# Mutating a minibinder against a resolvase HTH domain-containing protein

The target is a resolvase HTH domain-containing protein from Streptosporangiaceae.

Target sequence: MAGRRPKIDRVQLGRLVEAGWSVQELAERFGVSESGVLQAKRAAGLSKAMLDHSRAIPWRLRAEHRQSGPATNLRNLSAVAQGRKIPEEKLNTALRWARRLVDGGLDIAYRPEDGFCEITASEDSHIAALLADVRRVVEE

Starting binder: QSSSSSSSRRRRLREVFFDYFMIDDDEDAEVQANLLVQAILAQFSEEEVEAMSDEELAELLRREYERQ

The two are predicted to dock like this:
């Protein structure tokens, strides 16, 4: 067979992606590398943009805190602020948590020894800024 | 079972990737993580990676993704 990166039929690729085929399954079906599949999906507009949670979680989290309630809520709010769709129940949970903090004059902070903690909000409230970004996306 | 330091640095890079750039239920994330981690470990020694902060590792991962 000629070529290690044959043209992938964009229509067929789109149909198989819609049907839930994995990168590994697509690589086998089209006879290309997994990297080739990811590149083809990206070129065809079929890949999700890579998120960046560093603004929402600007701390170095210890491993035991990475799956905590606050970390999960911050990542979910960050994803929505960046335009990613998430399950409605996860968004509502994160929004109720963030709104409670803001309404109570509180902010979220992190210490390695303690994990996440609620602190008195300042003029530069982290959670208020993140909530505003989320509301801009959701309400528009 | 590997107990080598290269295995733990690979694990740390993968954890940074998932913590900084992914959400639950991203089905392509495993393959993407393995490709990015492999590329970074080919460019930087494990000692250099160990010396970097999570924030610096996240920047390497982001730059590598954009390069590809």
């Amino acid at each position: 067979m000629a070529g290690r990166r044959p043209k992938i039929d964009r229509v067929q690729l789109g149909r198989l992606v819609e049907a839930g085929w994995s990168v590994q399954e697509l690589a086998e079906r089209f006879g290309v590398s997994e990297s080739g599949v990811l590149q083809a999906k990206r070129a065809a507009g079929l890949s999700k943009a890579m998120l960046d949670h560093s603004r929402a979680i600007p701390w170095r989290l210890r491993a035991e805190h990475r799956q905590s309630g606050p970390a999960t809520n911050l990542r979910n709010l960050s994803a929505v602020a960046q335009g990613r769709k998430i399950p409605e129940e996860k968004l509502n949970t994160a929004l109720r948590w963030a709104r409670r903090l803001v309404d109570g004059g509180l902010d979220i902070a992190y210490r390695p020894e303690d994990g996440f903690c609620e602190i008195t909000a300042s003029e530069d409230s982290h959670i208020a800024a993140l909530l505003a970004d989320v509301r801009r996306v959701v309400e528009e | 079972q590997s107990s080598s330091s290269s295995s733990s640095r690979r694990r740390r890079l993968r954890e940074v990737f998932f913590d900084y750039f992914m959400i639950d239920d991203d089905e392509d994330a495993e393959v993407q993580a393995n490709l990015l981690v492999q590329a970074i470990l080919a460019q930087f020694s494990e000692e250099e990676v160990e010396a970097m902060s999570d924030e610096e590792l996240a920047e390497l991962l982001r730059r590598e993704y954009e390069r590809q």

All structures and binding outcomes here are computed predictions, not measurements.

## Trial 1: aspartate 54 to leucine, glutamate 66 to glutamine

In binder helix 4, Asp54 forms a salt bridge with target Arg60, and Glu66 grazes target Arg42. Does this variant show enhanced predicted affinity over the starting binder?

Result: Yes, enhanced, and it becomes the working design. Leu54 rests against Arg60, while Gln66 has no steady partner. The binder shifts, pairing its Met22 backbone with target Leu51 and its Asp24 with target Arg84, which may explain the gain.

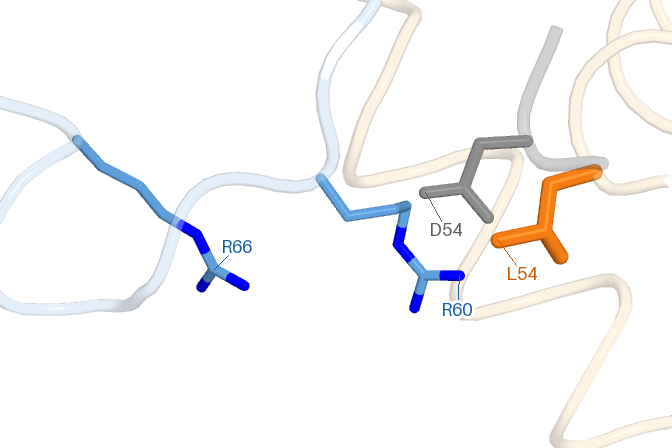
Aspartate 54 to leucine, with the old side chain gray, the new one orange, and target Arg60 and Arg66 blue. Each close-up shows one of several predicted models, with close polar atoms joined by dashes; only those that persist from model to model count as bonds in the text.

## Trial 2: valine 31 to alanine, tyrosine 65 to arginine

Binder Val31, in helix 2, touches target Val23, Glu34 and Leu38; binder Tyr65, in helix 4, touches target Met50. How does this pair look for binding?

Result: Poor; predicted binding deteriorates. Arg65 still reaches Met50, but Ala31 keeps only Leu38. Alanine may be too small for this patch.

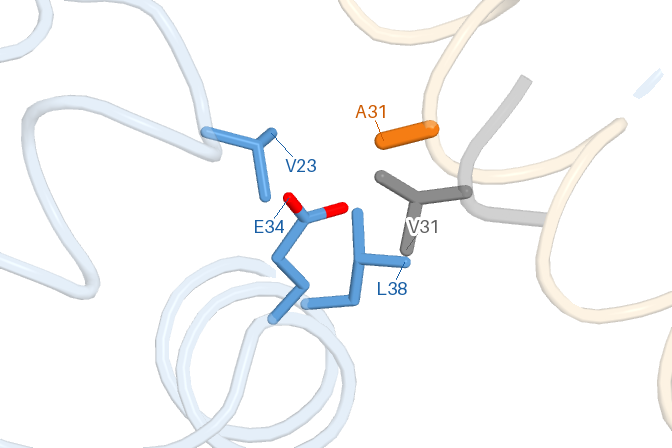
Valine 31 to alanine, beside target Val23, Glu34 and Leu38.

## Trial 3: aspartate 19 to asparagine, tyrosine 20 to arginine, isoleucine 23 to glutamate

In binder helix 1, Asp19 pairs with target Arg60 and Arg66, and Tyr20 meets target His53 and Ser54. In the following loop, Ile23 touches target Met50. True or false: this variant is predicted to bind less tightly than the working design.

Result: False; it is modelled as tighter and carried forward. In a shifted pose, Asn19 hydrogen-bonds to the target backbone at Trp59 and Leu61. Arg20 keeps tyrosine's contacts and adds a salt bridge to target Asp52, while Glu23 engages target His53 and Arg84. Better polar matching probably helps.

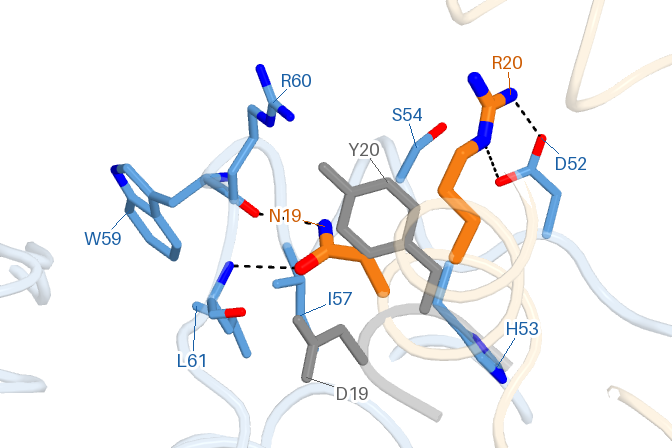
Tyrosine 20 to arginine and aspartate 19 to asparagine, near target Asp52, His53, Trp59 and Leu61.

## Trial 4: glutamate 15 to aspartate, aspartate 24 to glycine

Binder Glu15, in helix 1, pairs with target Arg60; the loop's Asp24 meets target Thr72 and Lys90. Is predicted affinity enhanced?

Result: No, diminished. Asp15 switches to target Arg66, and Gly24 holds no steady contact. Losing the Lys90 salt bridge and loosening the loop are plausible costs.

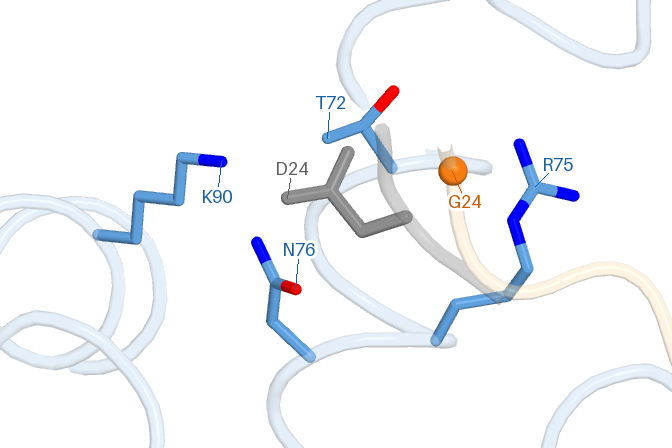
Aspartate 24 to glycine, near target Thr72 and Lys90.

## Trial 5: arginine 20 to histidine, aspartate 28 to tyrosine, glutamine 66 to aspartate

Binder Arg20 pairs with target Asp52, helix 2's Asp28 with target Lys41, and Gln66 now hydrogen-bonds to target Arg42. How do these mutations look for binding?

Result: Very poor; predicted binding deteriorates sharply. No reliable pose emerges, so removing both salt bridges is only a possible cause.

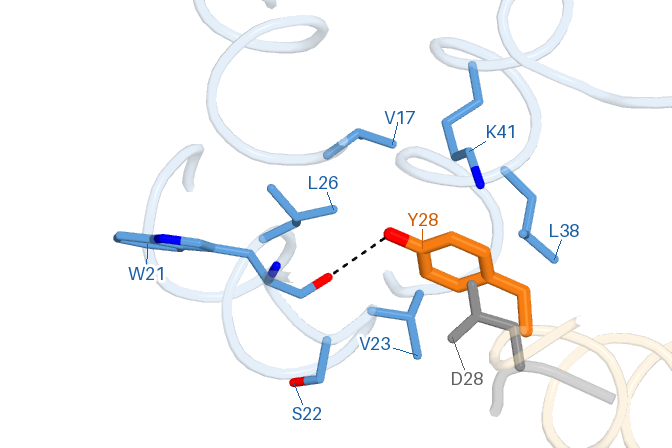
Aspartate 28 to tyrosine, near target Val23 and Lys41.

## Trial 6: glutamate 15 to leucine, phenylalanine 18 to tyrosine, arginine 20 to tryptophan

Along binder helix 1, Glu15, Phe18 and Arg20 meet target Arg60, Arg66 and Asp52, respectively. True or false: predicted binding weakens.

Result: True, it weakens. Tyr18 stays on Arg66, but Leu15 only skims the target arginines. Trp20 trades the Asp52 salt bridge for a hydrogen bond to target Ile57's backbone. The lost charge pairs probably outweigh that addition.

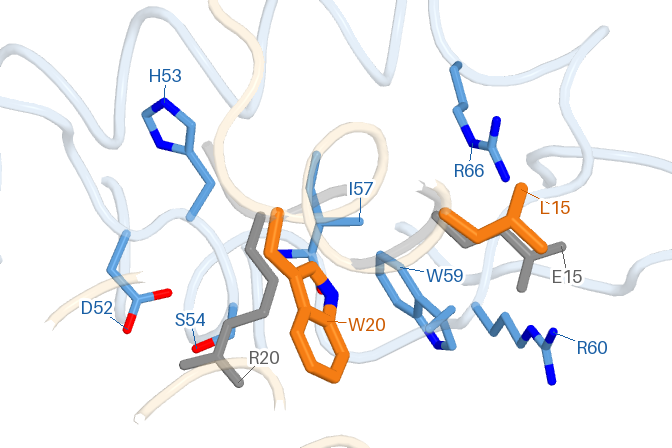
Arginine 20 to tryptophan and glutamate 15 to leucine, near target Asp52, Ile57 and Arg60.

## Trial 7: glutamine 32 to aspartate, leucine 35 to lysine

In binder helix 2, Gln32 brushes target Leu38, and Leu35 lies against target Ser35 and Leu38. Does this variant show enhanced predicted affinity?

Result: No, greatly diminished, and the binder cannot be placed with confidence. Charged side chains may be ill suited to covering the nonpolar Leu38.

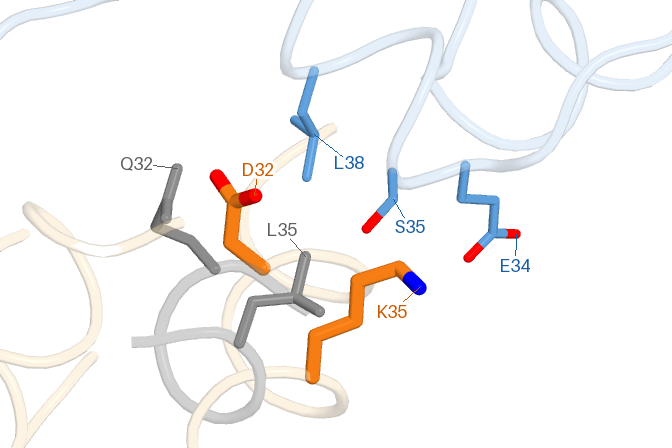
Leucine 35 to lysine and glutamine 32 to aspartate, beside target Glu34, Ser35 and Leu38.

## Trial 8: arginine 20 to tyrosine, valine 31 to isoleucine, leucine 54 to aspartate

Binder Arg20 pairs with target Asp52, Val31 touches target Val23 and Glu34, and Leu54 grazes target Arg60. How does this combination look?

Result: Poor; modelled binding deteriorates. Ile31 adds target Leu38 and Asp54 regains its Arg60 salt bridge, but Tyr20 loses Asp52 and binder Asp28 leaves Val23. The losses appear to dominate.

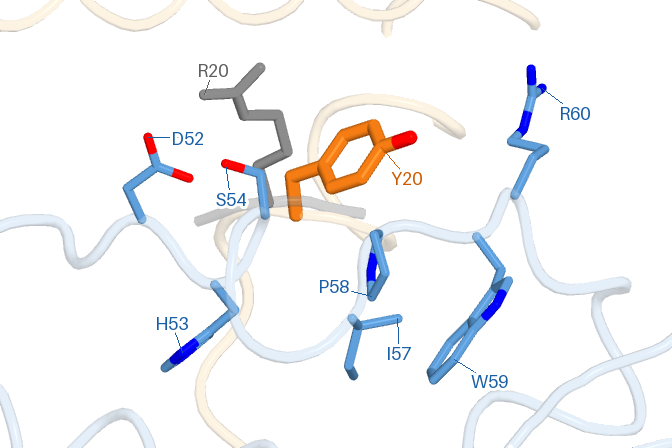
Arginine 20 to tyrosine, near target Asp52, His53 and Ser54.

## Trial 9: asparagine 19 to glutamine, glutamate 23 to glutamine

Binder Asn19 bonds to the target backbone at Trp59 and Leu61; binder Glu23 holds target His53 and Arg84. True or false: this variant is expected to bind less tightly.

Result: True, far less tightly in the prediction. Gln19 preserves the backbone bonds, but Gln23 moves to target Leu51 and Asn76, and binder Arg20 loses target Asp52. Neutralizing position 23 is a likely cause, though the longer residue 19 could contribute.

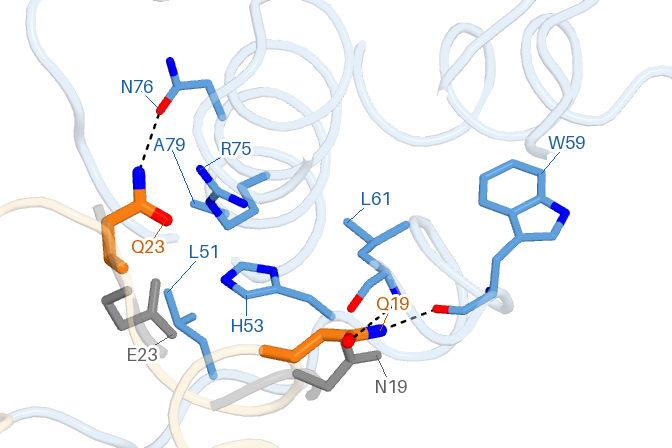
Glutamate 23 and asparagine 19 to glutamine, near target His53, Trp59, Leu61 and Asn76.

## Trial 10: glutamate 15 to aspartate, glutamine 32 to isoleucine

Binder Glu15 pairs with target Arg60, while Gln32 scarcely reaches target Leu38. Is computed affinity enhanced over the working design?

Result: Yes, enhanced, and both mutations stay. Asp15 pairs with target Arg66, and Ile32 settles against Leu38, plausibly a better nonpolar match. Asp15 also appears in trial 4, suggesting that Gly24 is the liability there.

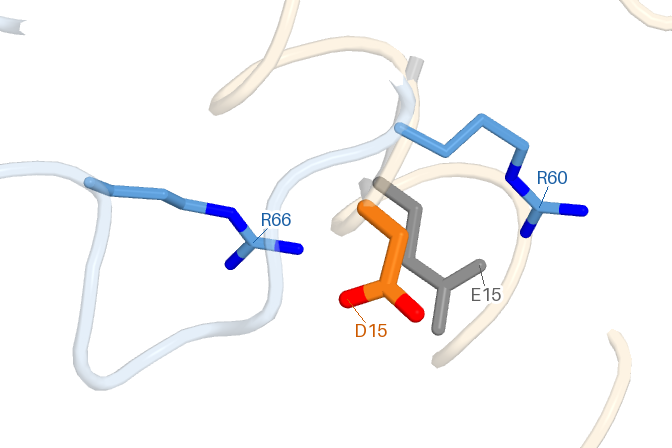
Glutamate 15 to aspartate, with target Arg60 and Arg66.

## Trial 11: glutamate 23 to leucine, aspartate 24 to valine

In the binder loop, Glu23 and Asp24 form salt bridges with target Arg84 and Lys90, respectively. How do nonpolar replacements look for binding?

Result: Very poor; predicted binding falls steeply. Leu23 only brushes target Ala49 through Leu51, and Val24 leans on target Arg75. Neither can pair with a positive charge, which this surface seems to require.

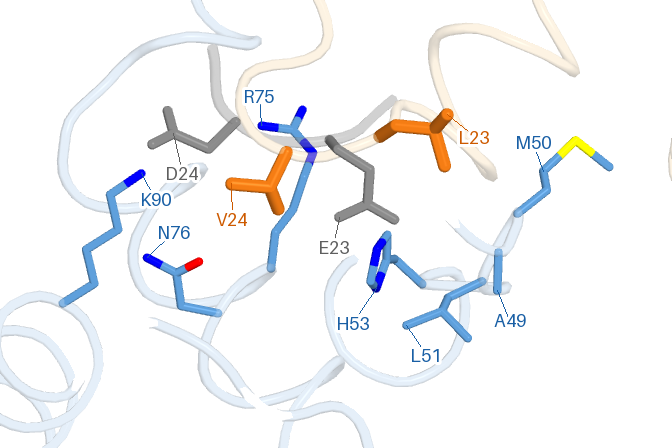
Glutamate 23 to leucine and aspartate 24 to valine, near target His53, Arg75 and Lys90.

## Trial 12: aspartate 15 to glutamine, arginine 62 to methionine, tyrosine 65 to valine

Binder Asp15 pairs with target Arg66. In helix 4, Arg62 pairs with target Asp52, Tyr65 hydrogen-bonds to target Arg42 and Lys48, and both touch target Met50. True or false: modelled binding weakens.

Result: True, and severely, leaving no dependable pose. Removing charge pairs and aromatic bulk together may be responsible.

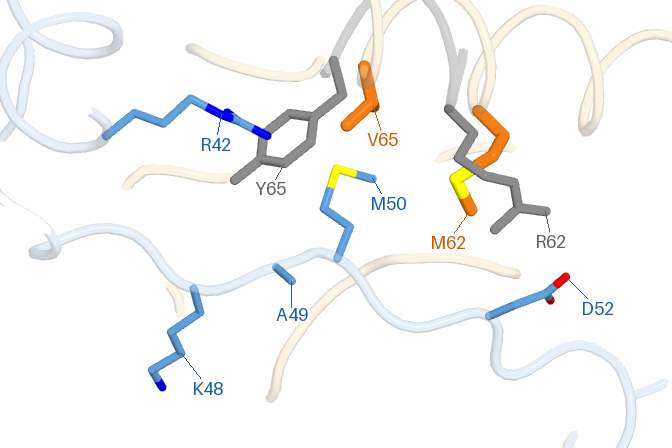
Tyrosine 65 to valine and arginine 62 to methionine, near target Arg42, Lys48, Met50 and Asp52.

## Trial 13: phenylalanine 21 to tryptophan, leucine 54 to phenylalanine

Binder Phe21, ending helix 1, rests on target Met50 and Asp52; binder Leu54 touches target Arg60. Is predicted affinity enhanced?

Result: No, greatly diminished. Both replacements keep those contacts, and Trp21 adds target Leu51. However, binder Asn19 and Glu23 lose hydrogen bonds to target Trp59 and His53, respectively. Extra bulk may displace these polar neighbours.

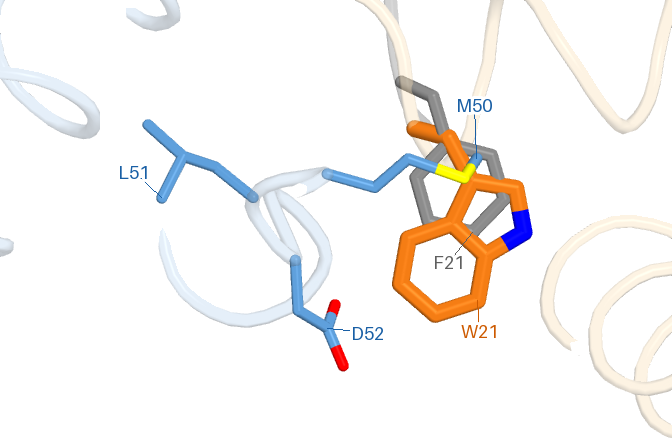
Phenylalanine 21 to tryptophan, beside target Met50, Leu51 and Asp52.

## Trial 14: asparagine 19 to phenylalanine, methionine 22 to glutamine, aspartate 28 to asparagine

Binder Asn19 bonds to target Trp59 and Leu61, the loop's Met22 touches target Arg66, and Asp28 meets target Ser22 and Val23. How does this set look?

Result: Very poor; computed binding deteriorates greatly. Asn28 retains those contacts, while Gln22 makes only glancing ones. Phe19 lies against target Trp59 and Arg60, but its ring cannot replace asparagine's hydrogen bonds, a probable cost.

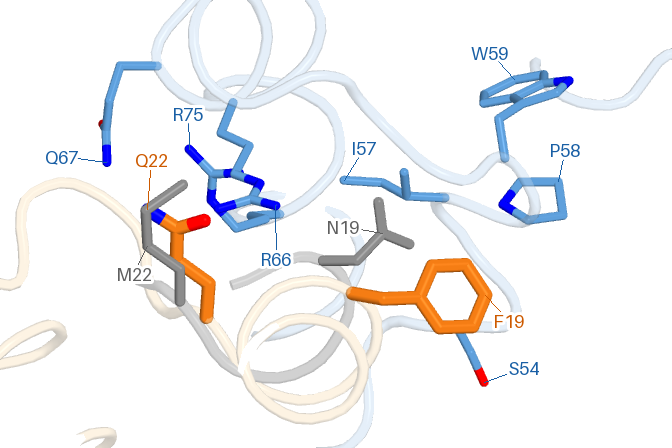
Asparagine 19 to phenylalanine and methionine 22 to glutamine, near target Trp59, Arg66 and Gln67.

## Trial 15: phenylalanine 17 to tyrosine, alanine 29 to aspartate

Binder Phe17, in helix 1, touches target Met50; Ala29, in binder helix 2, has no steady partner. True or false: this variant is predicted to bind less tightly.

Result: False; predicted binding tightens, and both mutations are kept. Tyr17 stays on Met50 and Asp29 remains unpartnered, so their own contacts do not explain the gain. Elsewhere, binder Asp26 pairs with target Lys48, and binder Met22 moves to target Gln67 and Arg75.

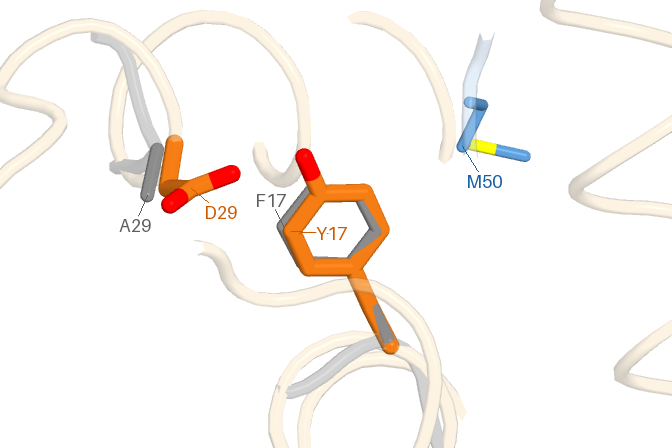
Phenylalanine 17 to tyrosine and alanine 29 to aspartate, with target Met50.

## Trial 16: aspartate 15 to tryptophan, phenylalanine 18 to aspartate, tyrosine 65 to aspartate

Binder Asp15 and Phe18 engage target Arg66; binder Tyr65 meets target Arg42, Lys48 and Met50. Is modelled affinity enhanced?

Result: No, diminished. Trp15 rests on target Arg60, Asp18 stays on Arg66, and Asp65 pairs with Arg42. That new salt bridge may not repay losing the Arg66 bridge and the Lys48 hydrogen bond.

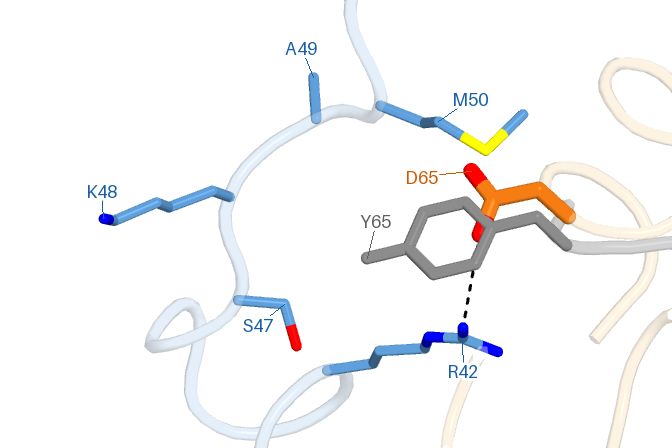
Tyrosine 65 to aspartate, near target Arg42, Lys48 and Met50.

## Trial 17: glutamate 23 to histidine, leucine 54 to valine

Binder Glu23 holds target His53 and Arg84, and binder Leu54 touches target Arg60. How does this pair look for binding?

Result: Poor; predicted binding deteriorates. His23 only skims the target, Val54 loses Arg60, and binder Asp24 and Asp25 release target Lys90. Glutamate may help position the whole loop.

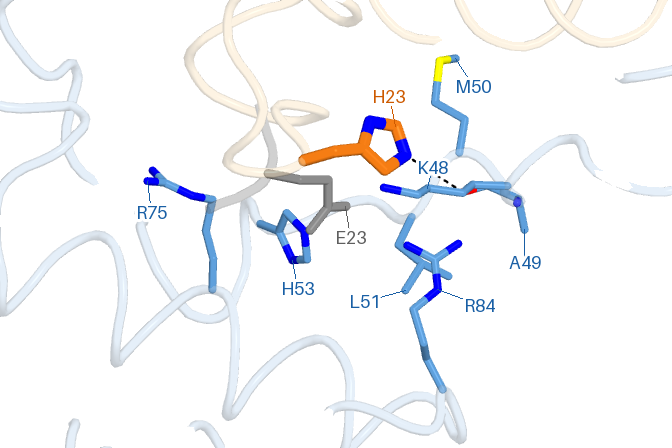
Glutamate 23 to histidine, near target Met50, His53 and Arg84.

## What this target wants from a binder

The best design combines the mutations of trials 1, 3, 10 and 15, and is predicted to bind far better than the start, with a confidently modelled interface.

Final binder: QSSSSSSSRRRRLRDVYFNRFMEDDDEDDEVIANLLVQAILAQFSEEEVEAMSLEELAELLRREYQRQ

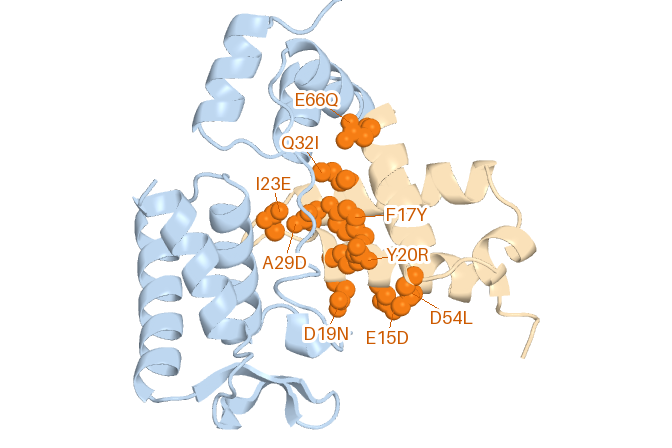
The final complex, with the target pale blue, the binder pale orange and changed side chains as orange spheres.

Because mutations come in groups, preferences at single positions are inferences. In binder helix 1, the predictions favor Asn19 for hydrogen bonds to the target backbone and Arg20 opposite target Asp52. They also favor acids at binder positions 15, 23, 24 and 28, facing target Arg66, Arg84, Lys90 and Lys41, respectively.

Packing supports these polar contacts. Binder aromatics at 17, 21 and 65 join Arg62 around target Met50, while the binder's nonpolar Val31, Ile32 and Leu35 cover the target helix bearing Glu34, Ser35 and Leu38.

The predictions disfavor variants that remove the acid at 23 or 24, replace Arg20, put charges at 32 and 35, or enlarge 21 and 54 together. An added contact is no guarantee of better predicted binding when established hydrogen bonds and salt bridges are lost alongside it.